# Fitting an antibody to an ArsR family regulator

Our target is an ArsR family transcriptional regulator from a Candidatus Aminicenantes bacterium. The site we address is largely helical, with hydrophobic side chains lying beside acidic and basic ones.

Target sequence: MSFDDSIKELEKTYETGLYRADRIRKTLSENPRLRKTFAQLLILSCARFGEIHQKVFVSRKTCYSHLYQLMELGLAKQIAVMDLWNKKNLDKEQIIVLRKFKDWTSKMADKQVNYFAAQTHYFLLTELGKNPEIVDWVVKLEKEYKNS

The binder is an antibody Fv, made of the variable domains of a heavy chain (HC) and a light chain (LC).

Starting design: VH: QVQLTESGPGLVAPSQSLSITCTVSGFSLTYYALHWVRQPPGKGLEWLVVIWSDGSTYYNSALKSRLSISKDNSKSQVFLKMNSLQTDDTAMYYCARSYLMDYWGQGTTLTVSS VL: DIELTQSPATLSVTPGDSVSLSCRASQSVDARLHWYQQKSHESPRLLIKYASNLESGIPSRFSGSGSGTDFTLSINSVETEDFGMYFCQQDYSNVYTFGGGTKLEIK

The two are predicted to dock like this:
């Protein structure tokens, strides 16, 4: 499915033009630090905030702002660990999130695990954010920025 | 359905030039990078060159003086030229799509022999 | 250019064994190290992106780890269809490079 076709599917679900291909391309082309956050999420695949932040060298506030901008553009989403706790039917992404959380907390006491389960969110790219057309273009821009 | 097909001359004499074509379908060269990679018989993979969607190119450093890549977006074709062929240029030549080479063609064999 | 050194050159194993393949970069490539499988008479297939992210459709017995200069591809309980060549590849540089490959063969 092309990136433009993916945008049309999202627009059938949402009433705004937030997912227009030209807006996404323009926003990413004009914001190198936002692209870096996008690229790190692509590399990490599924990550807590702290894992992303340690890789992008911006303030915590800026990193949160980037992640929410990517979510507003439809390129990223978050999954709360609490929403998966005791859920019977997990999709592939939810299984990955829960596995990563359990691995991260594997040596913690149950009380501490429950505390983090209530608070932890994982960030992932959406199907739109993983679309090869946009990813190819973003990777190209990242390589140019890194080398300039 | 994504498809890549390489075509070339098969057999070429030493000192001649190679010209091979990658014809693609199921995606647009205006959005995707295209790579050439070769593999000598019984040996590993050697990356040759990429042409990015915007037309910019990067070449294998050891081979860049002999390589040229171009494309025609409207024909969905990418062209590789290699000059001054020698017998050690004998290999399978593949084209591959995207920044991480997620789809590959079947390859075309080039034999450089007198 | 960034050189990738794979070891061992050949691994001979019995189906059911678990194995690890090594890739070492001549300089840091951060996490921009990817793995490809090539079976006999086939084109390469992307297995793992960014050191540890399985490509869609790849069995969970494959895993990857590492960052910087040292990377490992692991196969838990090798199956008969896993025999073939394995290549690492970096895209940290605009000039991509592959490792020399590791041949996984039946003992």
């Amino acid at each position: 499915m092309s990136f433009d076709d993916s945008i049309k599917e999202l627009e059938k679900t949402y009433e705004t033009g937030l997912y227009r291909a030209d807006r996404i391309r323009k926003t990413l082309s004009e914001n190198p630090r936002l692209r870096k956050t996008f690229a790190q999420l692509l590399i990490l695949s599924c990550a807590r905030f702290g894992e992303i932040h340690q890789k992008v060298f911006v303030s915590r506030k800026t990193c949160y702002s980037h992640l929410y901008q990517l979510m507003e553009l439809g390129l990223a989403k978050q999954i709360a660990v609490m929403d998966l706790w005791n859920k019977k039917n997990l999709d592939k992404e939810q299984i990955i999130v829960l596995r990563k959380f359990k691995d991260w907390t594997s040596k913690m006491a149950d009380k501490q695990v429950n505390y983090f389960a209530a608070q932890t969110h994982y960030f992932l790219l959406t199907e739109l954010g993983k679309n090869p057309e946009i990813v190819d273009w973003v990777v190209k821009l990242e390589k140019e920025y890194k080398n300039s | 359905q994504v498809q890549l097909t390489e075509s070339g001359p098969g057999l070429v004499a030493p000192s001649q030039s190679l010209s091979i074509t990658c014809t693609v379908s199921g995606f647009s060269l205006t959005y995707y990078a295209l790579h050439w990679v070769r593999q000598p018989p019984g040996k590993g993979l050697e990356w040759l060159v990429v042409i990015w969607s915007d037309g910019s190119t990067y070449y294998n450093s050891a081979l860049k003086s002999r390589l040229s890549i171009s494309k025609d977006n409207s024909k969905s074709q990418v062209f590789l030229k290699m000059n001054s062929l020698q017998t050690d240029d004998t290999a399978m030549y593949y084209c591959a799509r995207s920044y991480l080479m997620d789809y590959w063609g079947q390859g075309t064999t080039l034999t450089v022999s007198s | 250019d960034i050189e990738l050194t794979q070891s061992p050159a050949t691994l001979s194993v019995t189906p059911g064994d678990s194995v690890s393949l090594s890739c070492r970069a001549s300089q840091s490539v951060d996490a921009r190290l990817h793995w490809y499988q090539q079976k006999s008479h086939e084109s390469p297939r992307l297995l793992i992106k960014y050191a540890s992210n399985l490509e869609s459709g790849i069995p969970s017995r494959f895993s990857g780890s590492g960052s910087g200069t040292d990377f490992t591809l692991s196969i838990n309980s090798v199956e008969t269809e896993d025999f073939g060549m394995y290549f690492c590849q970096q895209d940290y540089s605009n000039v991509y490079t592959f490792g020399g490959g590791t041949k996984l063969e039946i003992k």

Residues are numbered sequentially along each chain, not by an antibody convention. All the structures and binding effects here are computed predictions, and none is an experimental measurement.

## 1. HC Ser98Glu

HC Ser98, in the CDR-H3 loop, forms a hydrogen bond with target Asp136. Is binding lower or higher after Ser98Glu?

Predicted binding is far lower, and we keep the starting design. The variant has no reliable pose from which to read new contacts. Plausibly, a longer, negatively charged side chain both loses the hydrogen bond and repels the aspartate.

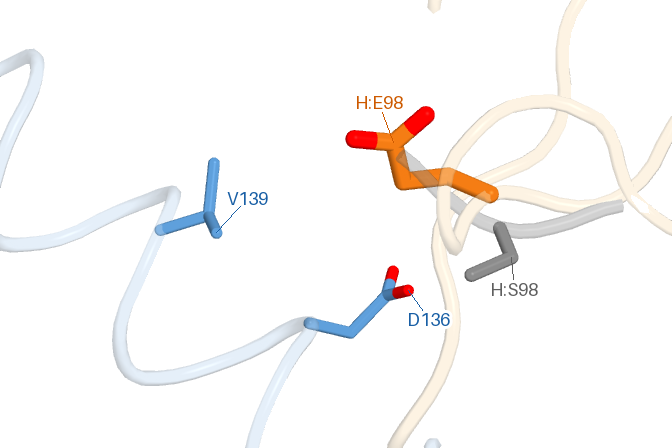
HC Ser98Glu is laid onto the earlier design's pose, with the old side chain gray, the new one orange, and target Asp136 and Val139 blue. Dashes in these pictures mark polar contacts in a single prediction; the description keeps to bonds found in a majority of the models.

## 2. LC Tyr50Trp

LC Tyr50, in CDR-L2, rests against target Leu42 and Ile43. May I ask whether Tyr50Trp reduces the binder's hold?

Yes, the predicted hold is greatly reduced, so tyrosine stays. The antibody can no longer be placed with confidence. Tryptophan generally suits hydrophobic surfaces, but this patch may require the particular shape of tyrosine.

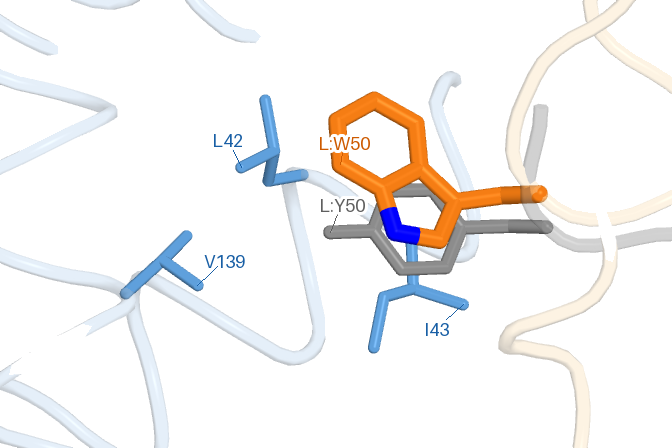
LC Tyr50Trp is shown with target Leu42, Ile43 and Val139.

## 3. HC Tyr32Asp

HC Tyr32, in CDR-H1, lies against target Pro132 and Glu133. How would you rate Tyr32Asp as a change to binding?

Very harmful, by prediction, and the starting design stands. No dependable pose emerges, but aspartate offers less surface to the proline and would bring negative charge toward the glutamate, either of which could hurt.

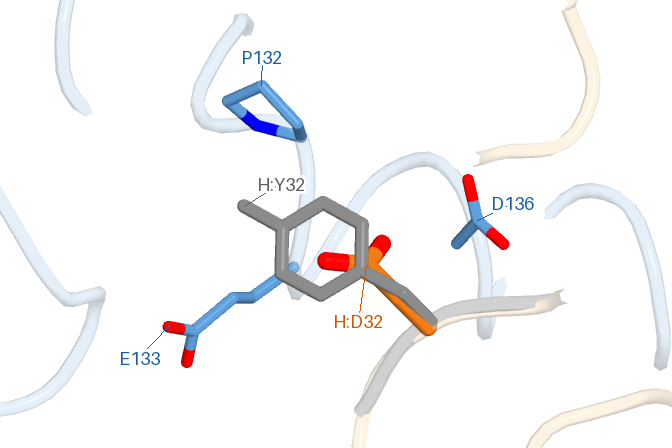
HC Tyr32Asp is overlaid on the earlier design's pose beside target Pro132, Glu133 and Asp136.

## 4. LC Tyr50Leu

Return to LC Tyr50 and its packing against target Leu42 and Ile43. What does Tyr50Leu do to binding?

It severely impairs modelled binding and leaves the pose uncertain, so we again retain tyrosine. Both a larger aromatic and a smaller aliphatic side chain fare badly, which suggests that hydrophobicity alone is not enough here.

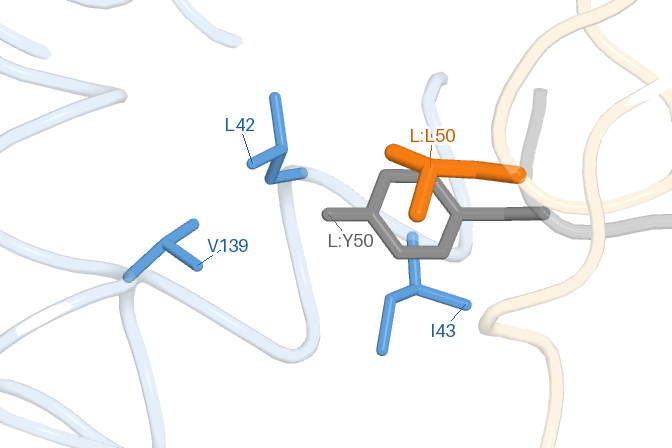
LC Tyr50Leu appears alongside target Leu42, Ile43 and Val139.

## 5. HC Ser56Asp

HC Ser56, in CDR-H2, is hydrogen-bonded to target Lys140. Does Ser56Asp weaken binding?

Yes, predicted binding falls sharply, and serine remains. An aspartate might seem a natural partner for lysine, but HC Asp54 already pairs with that lysine and sits close to target Glu144. Another acid may overcrowd the area with negative charge, although there is no trustworthy pose to confirm it.

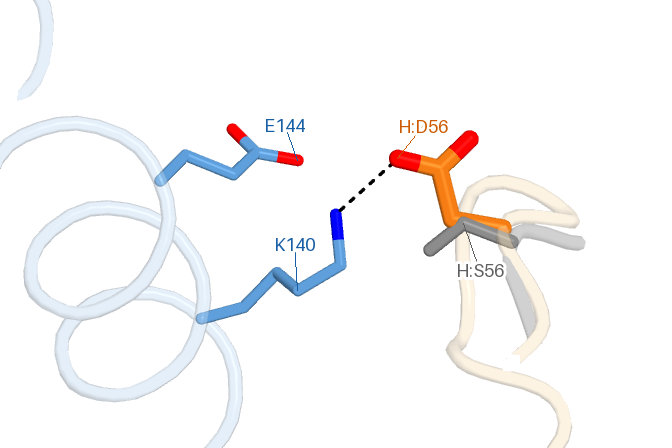
HC Ser56Asp is drawn with target Lys140 and Glu144.

## 6. LC Ala31Leu

LC Ala31, in CDR-L1, only grazes target Ile43. Is binding lower or higher after Ala31Leu?

Predicted binding is higher, and this becomes the best design so far. Leucine packs against target Ile43, probably because its longer hydrophobic side chain spans a gap that alanine leaves open. Elsewhere, HC Asp54 gains packing against target Lys140, and LC Arg32 forms a salt bridge with target Glu142. Some of the benefit may therefore come from a small resettling of the wider interface.

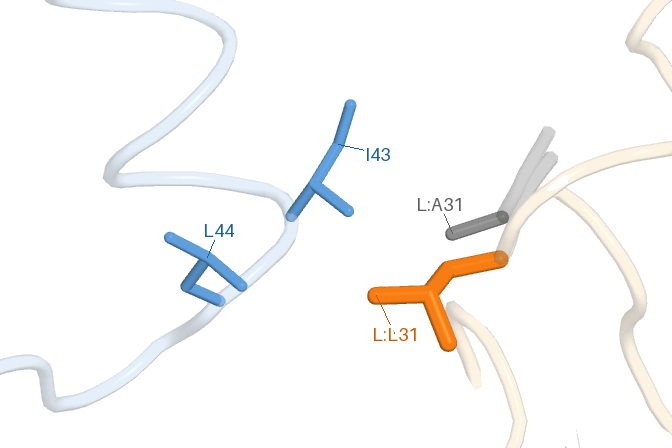
LC Ala31Leu is shown beside target Ile43 and Leu44.

## 7. LC Asp30Ser

In the design now carrying LC Leu31, its neighbor LC Asp30 makes a salt bridge with target Lys55. Would you say Asp30Ser loosens the binder's hold?

Yes, the computed hold is much weaker, so we keep aspartate. The variant finds no convincing pose. Neutral serine cannot supply the charge attraction, and that loss is a likely cause.

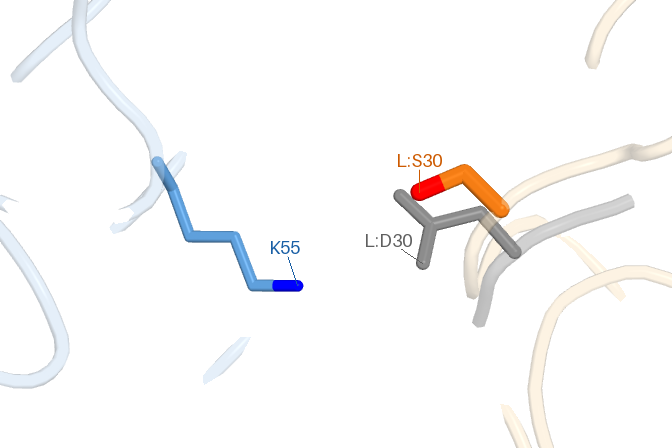
LC Asp30Ser appears with target Lys55.

## 8. HC Trp52Pro

HC Trp52, in CDR-H2, presses against target Lys140. How do you rate Trp52Pro?

Most likely very harmful to predicted binding, and tryptophan stays. With the pose unresolved, we can only reason from chemistry. A broad ring can cover the hydrocarbon stem of a lysine, whereas proline offers much less surface and may also distort the loop's backbone.

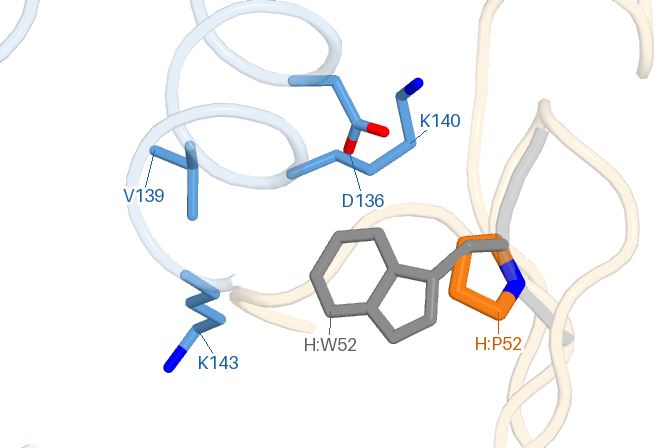
HC Trp52Pro is laid onto the earlier design's pose with target Asp136, Val139, Lys140 and Lys143.

## 9. HC Tyr32Asp

HC Tyr32 still contacts target Pro132 and Glu133. What does Tyr32Asp do to binding now that LC Leu31 is present?

It again impairs predicted binding severely, gives no reliable pose, and is dropped. The gain on the LC evidently cannot compensate for what is probably lost packing and repulsion from an acidic stretch of the target.

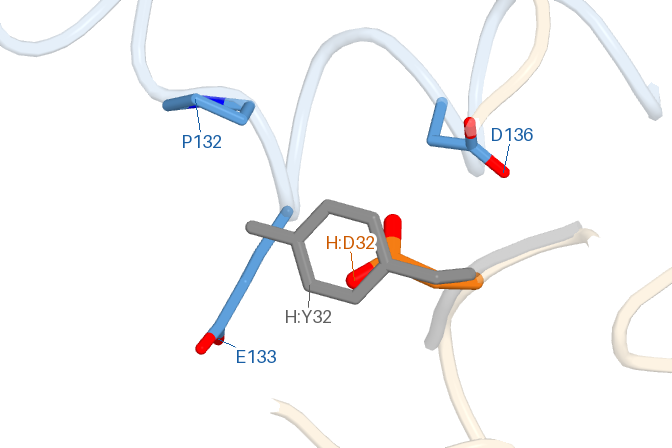
HC Tyr32Asp is superimposed on the earlier design's pose near target Pro132, Glu133 and Asp136.

## 10. HC Tyr31Asn

HC Tyr31, in CDR-H1, leans on target Arg25 and Glu133. Does Tyr31Asn weaken binding?

Yes, by a wide margin in the prediction, so tyrosine is retained. Asparagine still packs against target Glu133 and even adds a hydrogen bond to it. However, the contact with target Arg25 disappears, as does the salt bridge between LC Arg32 and target Glu142. The new hydrogen bond apparently does not repay those losses.

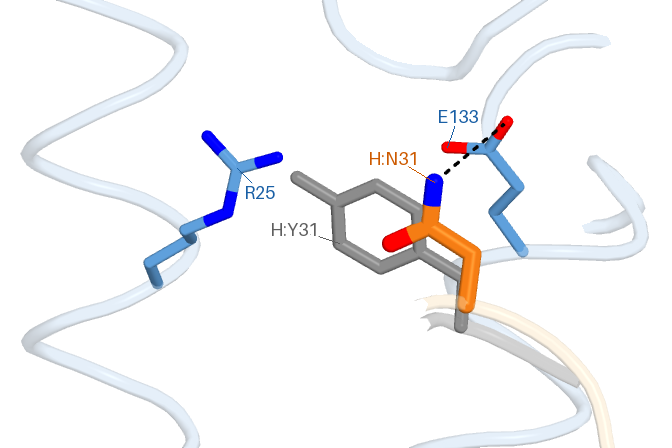
HC Tyr31Asn is drawn beside target Arg25 and Glu133.

## 11. LC Tyr92Phe

In the best design so far, LC Tyr92 of CDR-L3 just brushes target Lys146. Is binding lower or higher after Tyr92Phe?

Neither, as predicted binding is essentially the same, and we carry on with tyrosine. Phenylalanine makes only glancing contact, with target Lys143. The hydroxyl that distinguishes these side chains seems to contribute little here.

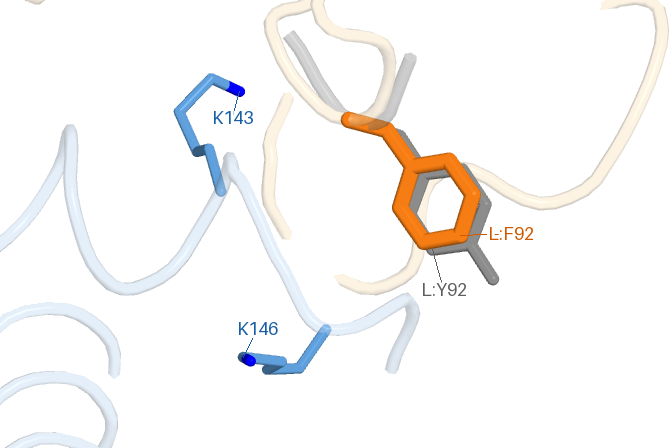
LC Tyr92Phe is shown with target Lys143 and Lys146.

## 12. HC Arg97Lys

HC Arg97, at the base of CDR-H3, scarcely reaches target Pro132. Do you suppose Arg97Lys reduces the binder's hold?

Yes, the modelled hold is far weaker, and arginine stays. Lysine keeps the positive charge but has no persistent contact with the target. Losing so slight a contact does not explain so large an effect. Arginine may help support the loop from within the antibody, but that is conjecture.

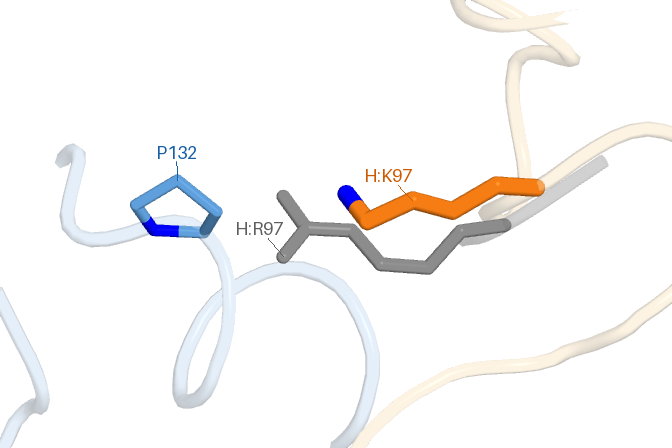
HC Arg97Lys appears beside target Pro132.

## 13. LC Asn53Gly

LC Asn53, in CDR-L2, forms a hydrogen bond with the backbone of target Ile43. What rating would you give Asn53Gly?

Strongly harmful to predicted binding, so we keep asparagine. Glycine makes no lasting contact with the target, and a new hydrogen bond between LC Asn94 and target Asn147 does not rescue the design. The asparagine at position 53 probably anchors its loop beside the hydrophobic patch, while glycine removes that anchor and may add flexibility.

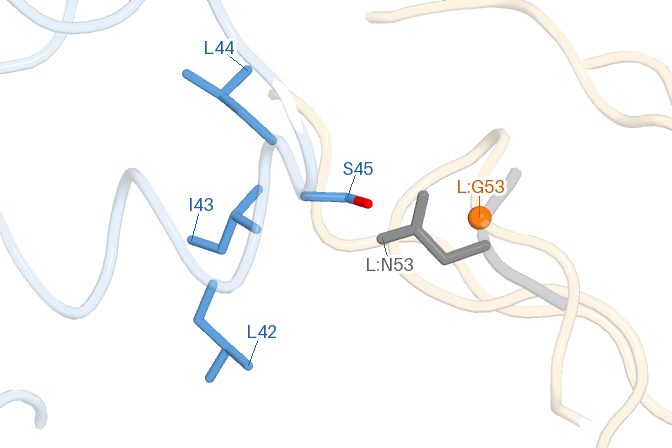
LC Asn53Gly is drawn with target Leu42, Ile43, Leu44 and Ser45.

## 14. HC Tyr32Met

Consider HC Tyr32 again, resting on target Pro132 and Glu133. What does Tyr32Met do to binding?

It enhances predicted binding, and joins LC Ala31Leu in the best design so far. Methionine preserves the packing against target Pro132 and Glu133 and extends it to target Asp136. Its flexible, uncharged side chain may follow the helix surface more closely than a rigid ring. Taken with the aspartate results, this suggests that the position needs neutral bulk, which need not be aromatic.

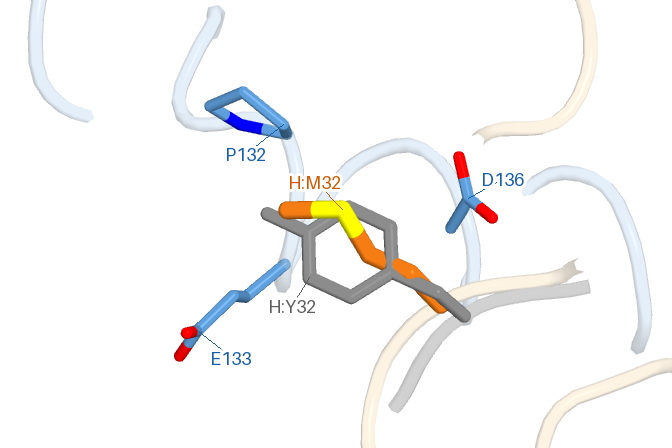
HC Tyr32Met is shown with target Pro132, Glu133 and Asp136.

## 15. LC Asp91Tyr

LC Asp91, in CDR-L3, engages target Lys143 through a salt bridge and a backbone hydrogen bond. Does Asp91Tyr weaken binding?

Yes, predicted binding drops steeply, and aspartate remains. The variant cannot be positioned with any assurance. Tyrosine removes the lysine's charge partner, and its bulk may disturb the backbone hydrogen bond as well.

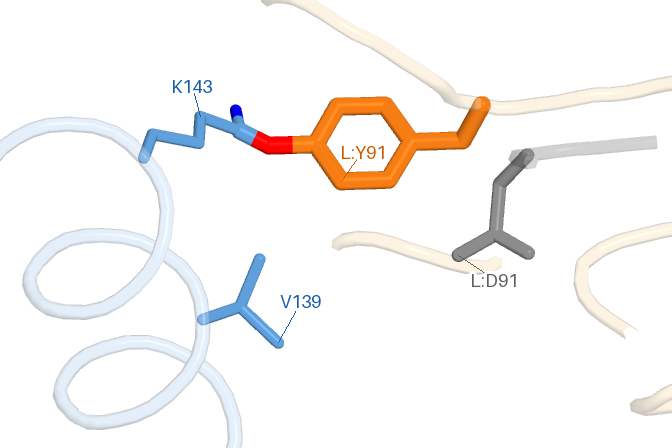
LC Asp91Tyr appears with target Val139 and Lys143.

## What does this target want from a binder?

The best design overall combines HC Tyr32Met/LC Ala31Leu. Its predicted binding is far better than that of the starting design, and its modelled interface is moderately confident.

Final design: VH: QVQLTESGPGLVAPSQSLSITCTVSGFSLTYMALHWVRQPPGKGLEWLVVIWSDGSTYYNSALKSRLSISKDNSKSQVFLKMNSLQTDDTAMYYCARSYLMDYWGQGTTLTVSS VL: DIELTQSPATLSVTPGDSVSLSCRASQSVDLRLHWYQQKSHESPRLLIKYASNLESGIPSRFSGSGSGTDFTLSINSVETEDFGMYFCQQDYSNVYTFGGGTKLEIK

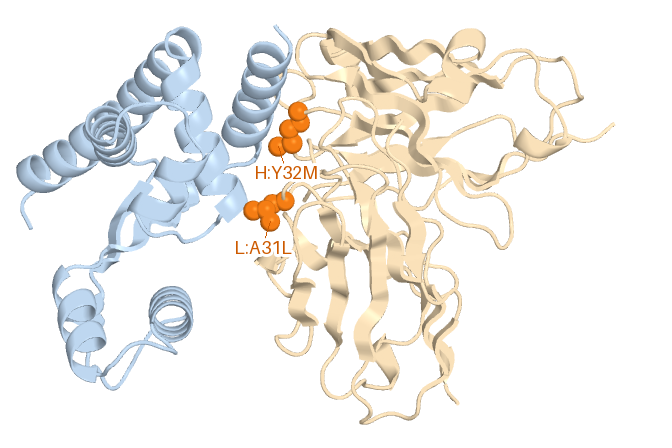
The whole final complex is shown with the target pale blue, the binder pale orange, and the side chains from HC Tyr32Met/LC Ala31Leu as orange spheres.

Around target Pro132, Glu133 and Asp136, the predictions favor uncharged side chains that pack closely or form hydrogen bonds. HC Tyr31 and Met32 supply packing, while HC Ser98 and the backbones of HC Ala33 and Tyr99 hydrogen-bond to target Asp136. HC Tyr99 also covers target Leu42, Val135 and Val139.

At the hydrophobic patch formed by target Leu42 and Ile43, they favor tyrosine at LC 50, a side chain with leucine's reach at LC 31, and asparagine at LC 53 to engage the target backbone.

For the target's charged residues, they favor keeping the established partners. HC Trp52, Asp54 and Ser56 surround target Lys140, LC Asp91 pairs with target Lys143, and LC Arg32 pairs with target Glu142. LC Asp30 and HC Arg97 also appear worth preserving, although neither is among the main contacts of the final model.

The predictions argue against adding acids at HC 32, 56 or 98, removing the rings at HC 31 or 52, resizing LC Tyr50, or giving up salt bridges. What they favor is fuller packing by uncharged side chains, with the existing polar contacts left in place.